Q: How can a small protein cover a site where greasy side chains lie among long, charged ones? The target is nucleoside 2-deoxyribosyltransferase from Verrucomicrobiota, and the binder is a 66-residue minibinder.

Target: MDTKKVYLAGCLFDLRHLAGNAMLGEQIESRSNGRYGVYLPQDYEPESLGAKAIRDSDFEGLLDCQAAVIQYDGTELDSGTVVEFMAAKFADIPCVLLRTDFRKGGDRNDDPWNLMCSFYPRSVSLVVDAMHLYVECGHAEIGGVKASENAIERLAELVVGKLDEVVAMDPVAVEGVDRNVALRRLLGM

Starting binder: GLKEIVDSVPEDSLASALPAMYFIMRNYGKPEEAKEAVLEIIKRNPKYFPNATKEDVEELVKSFPN

In silico complex, binder last:
């Protein structure tokens, strides 16, 4: 049984995102029963602090993975996350687009996504109302900490299901062309 | 058309360049036109695409089914 490496993309610039990413990554690994190993960008330091070295470190992590989970929370899409998503699509890497932000967002009132992130091959969306999940996990009865732990466990189960779906989709790249290698050359890696 | 897409990509914006290049490669079934448009985007974003060659772009264009 081959474990697939999964890149977990998203905001990592505050303690809550660091903790949430770590918890979600651990649960994706656990709930997948060995099908997925999660790459957390926050766990890896670049070779140096130069802008290119930081970029190359992030791209190496992503392009070495067999799938990606792209976290699109917030009222606007983060440009770094858009870059990671588009690089994954160039490399023909299957993606789960995850949104847990329960506020309406996107380009239209009824669209939870920015249209630039829609309609790509080998991509599936997972939209979860984080407040409803938190309430369903019984925060009023068992407290917010336990409810949050349970909510992340349930979220991870849903993500694993979407990962199973998207990795089963056929590659889009024409046989005989390695788009991952070609993209690395284009980026000067 | 292709000129409008290329002209819409600002300099030094990977977040703009990658989606535009993908769209061009995915949707334009004339490989030479797609290659030339992508090369112009690369030319306008030189720090993100150092040493990119016409052959590198051609290989990527060929990888998209049309």

A: It must bury nonpolar surface while leaving charges access to water or a partner. At the start, binder helix 2 lies against target M86 and F90, while helix 4 reaches target R179 and R185. All structures and outcomes here are computed predictions, untested by experiment.

Q: Trial 1 puts L18M and M25L in the binder's helix 2 and P50W in a loop. What do they do to affinity?

A: They sharply reduce predicted affinity. Originally, binder L18 touches target M86 and F90, M25 touches target F90, and P50 meets target G188. The variant has no reliable placement, so no single mutation can be blamed. The start remains the working design.

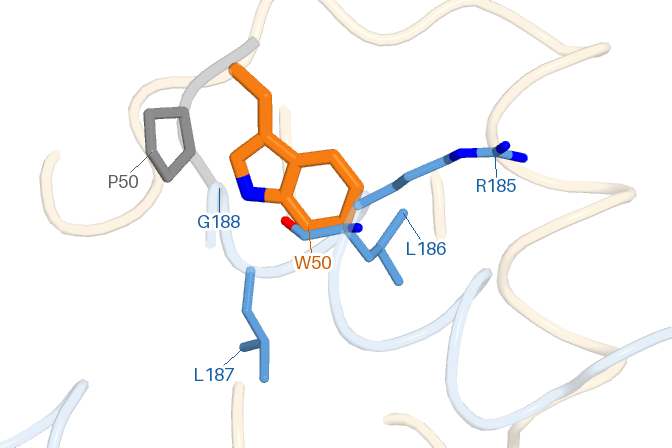
P50W overlaid on the earlier pose near target L186, L187 and G188, with the old side chain gray, the new one orange and target residues blue. In every panel, a dashed line is a polar contact in that particular model; the text goes by what most predictions agree on, which may be fewer bonds.

Q: Is F64Q, in the binder's tail loop, deleterious to binding?

A: Yes, severely so in the prediction. Binder F64 rests against target F90 and R179, and with glutamine no convincing complex emerges. A polar amide is probably a poor substitute for the ring.

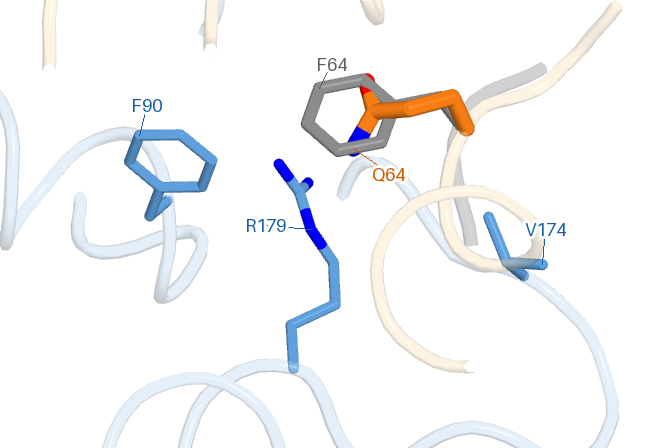
F64Q beside target F90, V174 and R179.

Q: Is the P19G variant, changed in helix 2, a stronger binder?

A: No, it is predicted to bind about as well. Glycine only grazes target M86, where proline sat snugly. Binder A15 and L18 gain contact with target V83 and A87 respectively, while binder Y22 loses target M86 and binder F64 loses target F90. These shifts may cancel. The working design keeps proline.

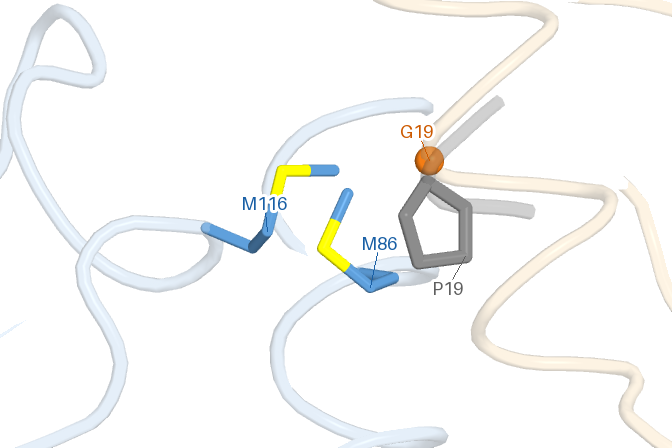
P19G near target M86 and M116.

Q: What does Y22M, also in helix 2, do to affinity?

A: It greatly lowers computed affinity. The tyrosine spans target M86, K89, F90 and Y120, whereas the methionine variant cannot be placed with confidence. A slim, flexible chain presumably cannot fill in for that broad ring.

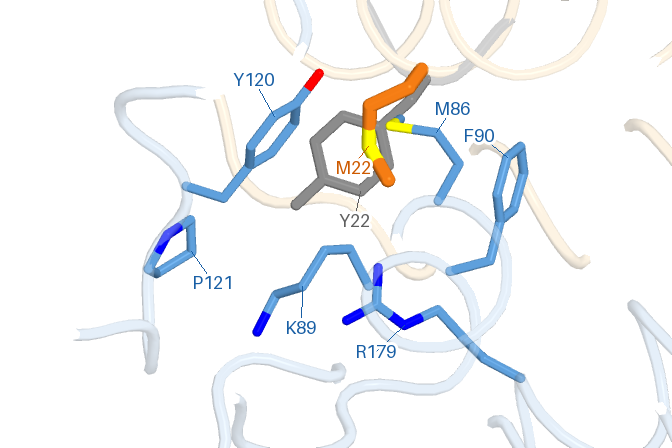
Y22M among target M86, K89, F90 and Y120.

Q: Is L18M on its own deleterious?

A: No, it is predicted to be advantageous. Methionine keeps target M86 and F90 and adds A87, suggesting that an unbranched chain reaches farther into this nonpolar patch. Binder S63 gains a backbone hydrogen bond to target R179, though binder P50 and A52 lose contacts. L18M enters the working design.

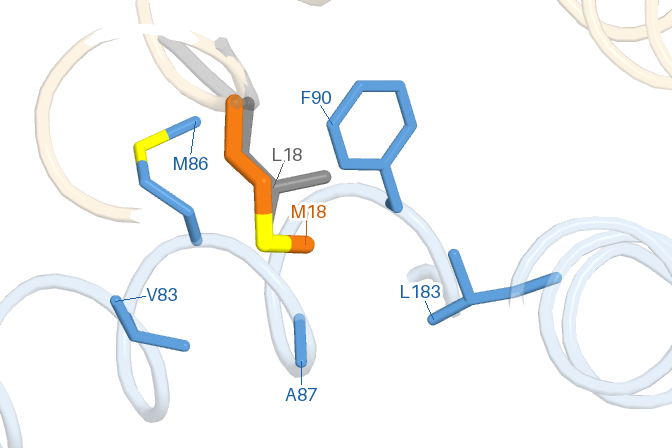
L18M with target M86, A87 and F90.

Q: Trial 6 combines the loop mutations Y48W and F64Y with E59D in helix 4. Is this a stronger binder?

A: No, it is modelled as weaker. Binder W48 keeps the backbone hydrogen bond to target R55 and leans on that residue too. Binder D59 trades contact with target V177 for a salt bridge to R185. But binder Y64 retains target R179 without F90, and binder R26 loses its hydrogen bond to the target F119 backbone. Those losses may outweigh the gains, though the mutations' effects cannot be separated.

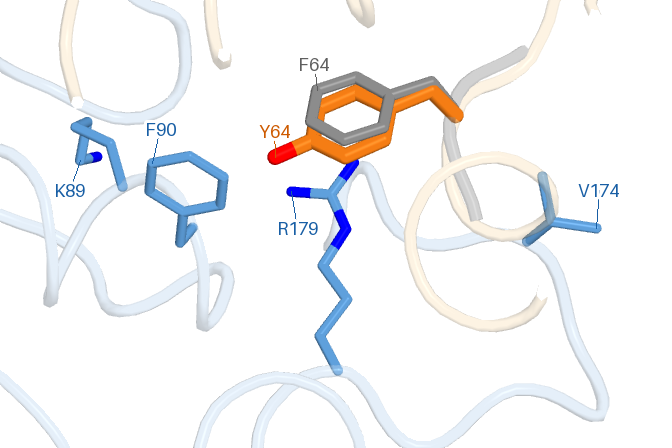
F64Y near target K89, F90 and R179.

Q: What does F64Q do to affinity with L18M in place?

A: It reduces predicted affinity. Glutamine still touches target F90, and it hydrogen-bonds to that residue's backbone and to target R179. However, binder S63 loses hydrogen bonds to target V174 and R179, as does binder R26 to target F119. The new bonds apparently do not repay what is lost.

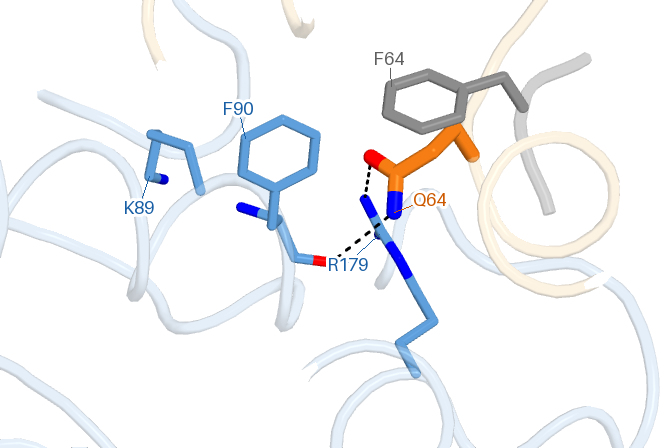
F64Q with target K89, F90 and R179.

Q: Trial 8 makes L14M in helix 2, Y48L in a loop and E59V in helix 4. Is that deleterious?

A: No, it is highly advantageous in the prediction, and all three join the working design. Binder M14 touches target F59 and V83 as leucine did, and binder L48 keeps the backbone bond to target R55. Binder V59 only brushes target V177, which glutamate lay against, and A182. Binder P50 gains target K52, while binder S63 loses its hydrogen bonds to target R179. These modest changes do not explain so large a gain or single out a mutation.

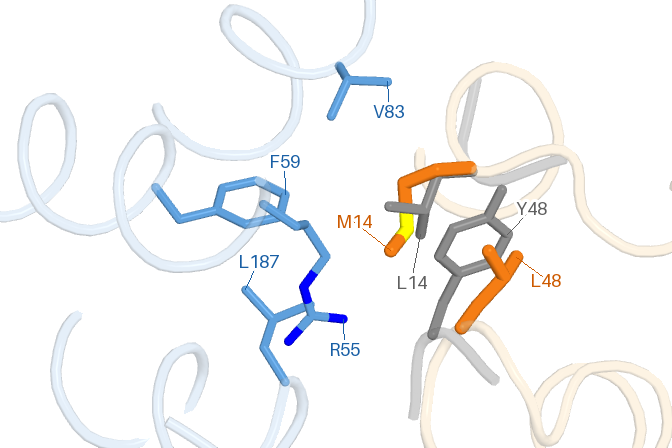
L14M and Y48L with target R55, F59 and V83.

Q: Do M14K, P19D and M21I, all in helix 2, make a stronger binder?

A: No, the expected binding is far weaker, with no dependable pose. Binder M14 covered target F59 and V83, and binder P19 and M21 met target M86 and F90 respectively. Placing charges against this oily surface is a plausible cause, although M21I may contribute.

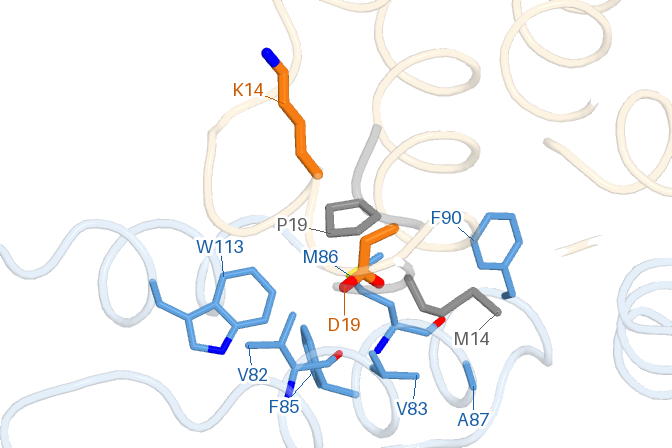
M14K and P19D overlaid on the earlier pose near target V82, V83 and M86.

Q: What does R26Y, farther along helix 2, do to affinity?

A: It lowers modelled affinity. Arginine hydrogen-bonds to the backbone of target F119, while tyrosine settles against target P121 instead. Binder P65 also gains target V172, but the polar link seems worth more than the added nonpolar contact.

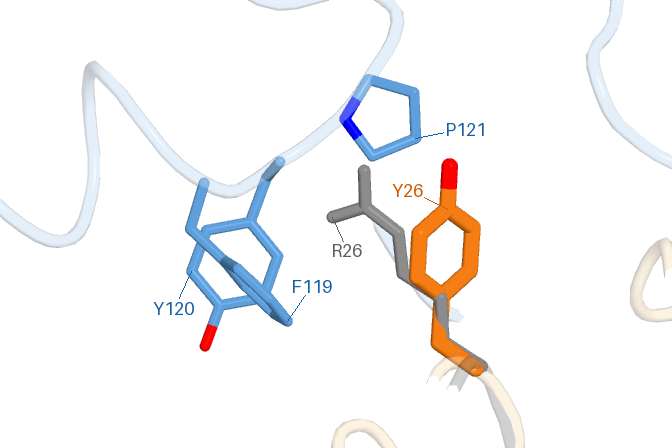
R26Y beside target F119, Y120 and P121.

Q: Is it deleterious to combine M18F with L60G in helix 4 and P65M in the tail?

A: Yes, predicted binding suffers badly. Binder F18 keeps methionine's partners and adds target F59, V83, L183 and L187. Yet binder G60 gives up leucine's hold on target F90 and scarcely reaches A182, binder M65 loses target V174, and binder R26 loses its bond to target F119. Glycine may leave a cavity and loosen its helix, or the ring may displace neighbours. The trial cannot say which.

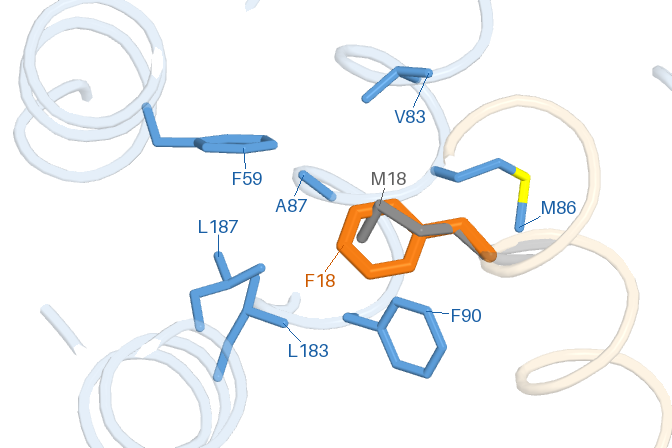
M18F among target F59, M86, F90, L183 and L187.

Q: Do M14Y and Y22F in helix 2, plus F49Y in a loop, give a stronger binder?

A: No, a much weaker one is predicted. Binder Y14 keeps target F59 and V83 and adds a hydrogen bond to R55. Binder F22 retains tyrosine's partners, and binder Y49 still meets target L186 and L187. Elsewhere, binder D56 loses target L186 and binder F64 loses target F90. The contacts at the mutated positions leave the drop unexplained.

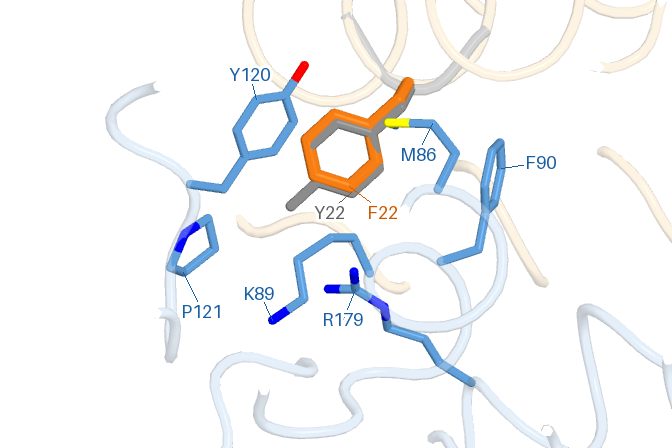
Y22F with target M86, K89, F90 and Y120.

Q: What do M18Y and R26L, together with V57L in helix 4, do to affinity?

A: They cut computed affinity steeply, and no trustworthy pose remains. Binder M18 sat against target M86, A87 and F90, while binder V57 only skimmed target L186. Tyrosine might bury an unpaired hydroxyl, and leucine's side chain cannot make arginine's bond to target F119, but neither effect is isolated.

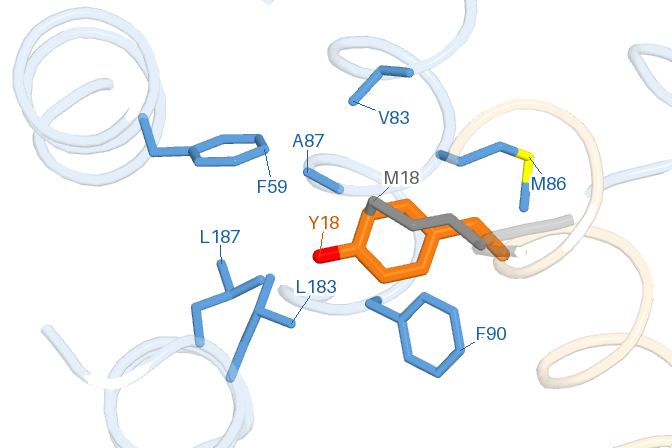
M18Y near target M86, A87, F90 and L183.

Q: Are M25L in helix 2, I42V in helix 3 and L48I in a loop deleterious together?

A: Yes, strongly so by prediction. Binder I48 preserves the backbone bond to target R55. But binder L25 now hardly reaches target F90, binder V42 hardly reaches target L186, and binder D56 loses that same leucine. Even conservative swaps appear able to loosen the fit.

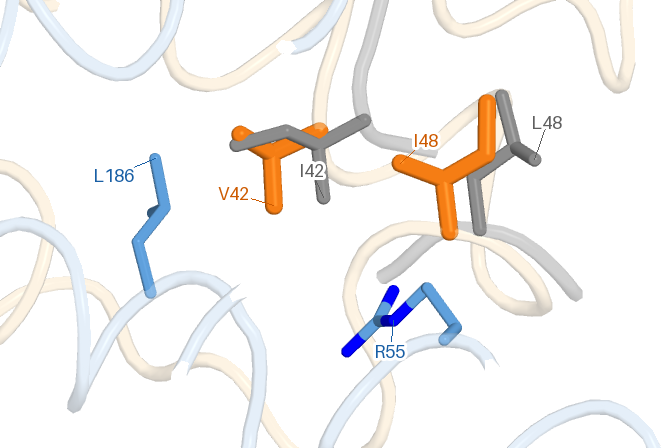
L48I and I42V with target R55 and L186.

Q: Is F64Q a stronger binder when made in the current working design?

A: No, it is predicted to be far weaker. Glutamine loses the ring's contact with target F90 and merely grazes V174 and R179. Binder R26 also loses its bond to target F119. Glutamine fares poorly in all three backgrounds, which suggests a preference for the nonpolar ring.

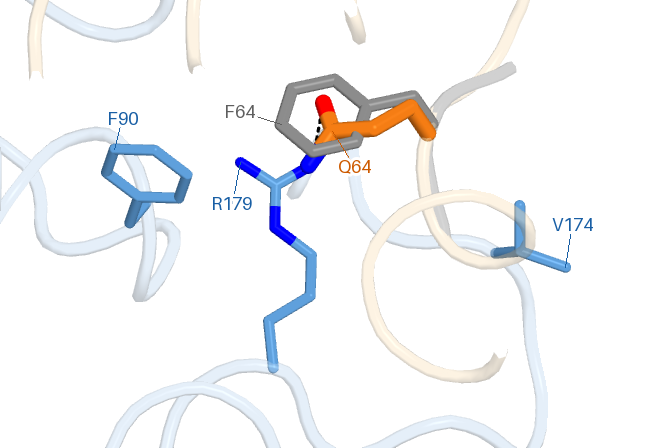
F64Q near target F90, V174 and R179.

Q: Which design comes out best overall?

A: The one from trial 8, carrying L14M, L18M, Y48L and E59V. It is predicted to bind far better than the start, with a confidently modelled interface.

Final binder: GLKEIVDSVPEDSMASAMPAMYFIMRNYGKPEEAKEAVLEIIKRNPKLFPNATKEDVEVLVKSFPN

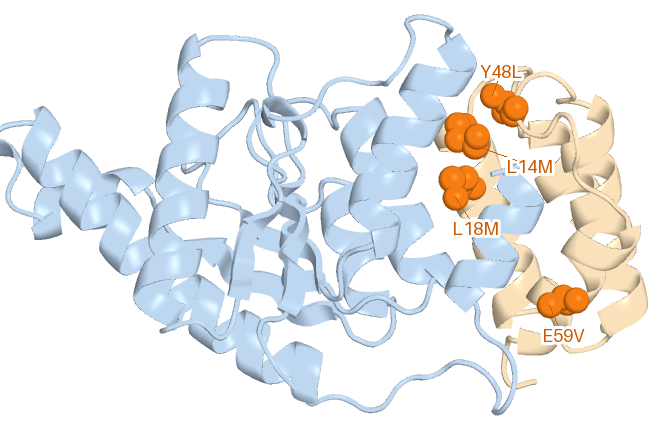
The whole final complex, with the target pale blue, the binder pale orange and side chains that differ from the start as orange spheres.

Q: So what does this target want from a binder?

A: The predictions favor close nonpolar cover of target F90 and its surroundings by binder M18, M21, Y22, M25, L60 and F64. Single mutations support methionine over leucine at binder position 18, tyrosine over methionine at 22, and phenylalanine over glutamine at 64. Binder M14 covers target F59 and V83, though it is favored only as a set with L48 and V59. Binder I42 and F49 cover target L186.

Around that core, the favored design makes polar links: binder R26 to the target F119 backbone, binder D56 to target R185, and the backbones of binder L48 and S63 to target R55 and V174. Binder position 19 tolerates glycine.

The predictions argue against swapping binder R26 for tyrosine. Less certainly, since the mutations came in groups, they disfavor charges at binder positions 14 and 19, aromatic rings at 14 and 18, and smaller side chains at 42 and 60.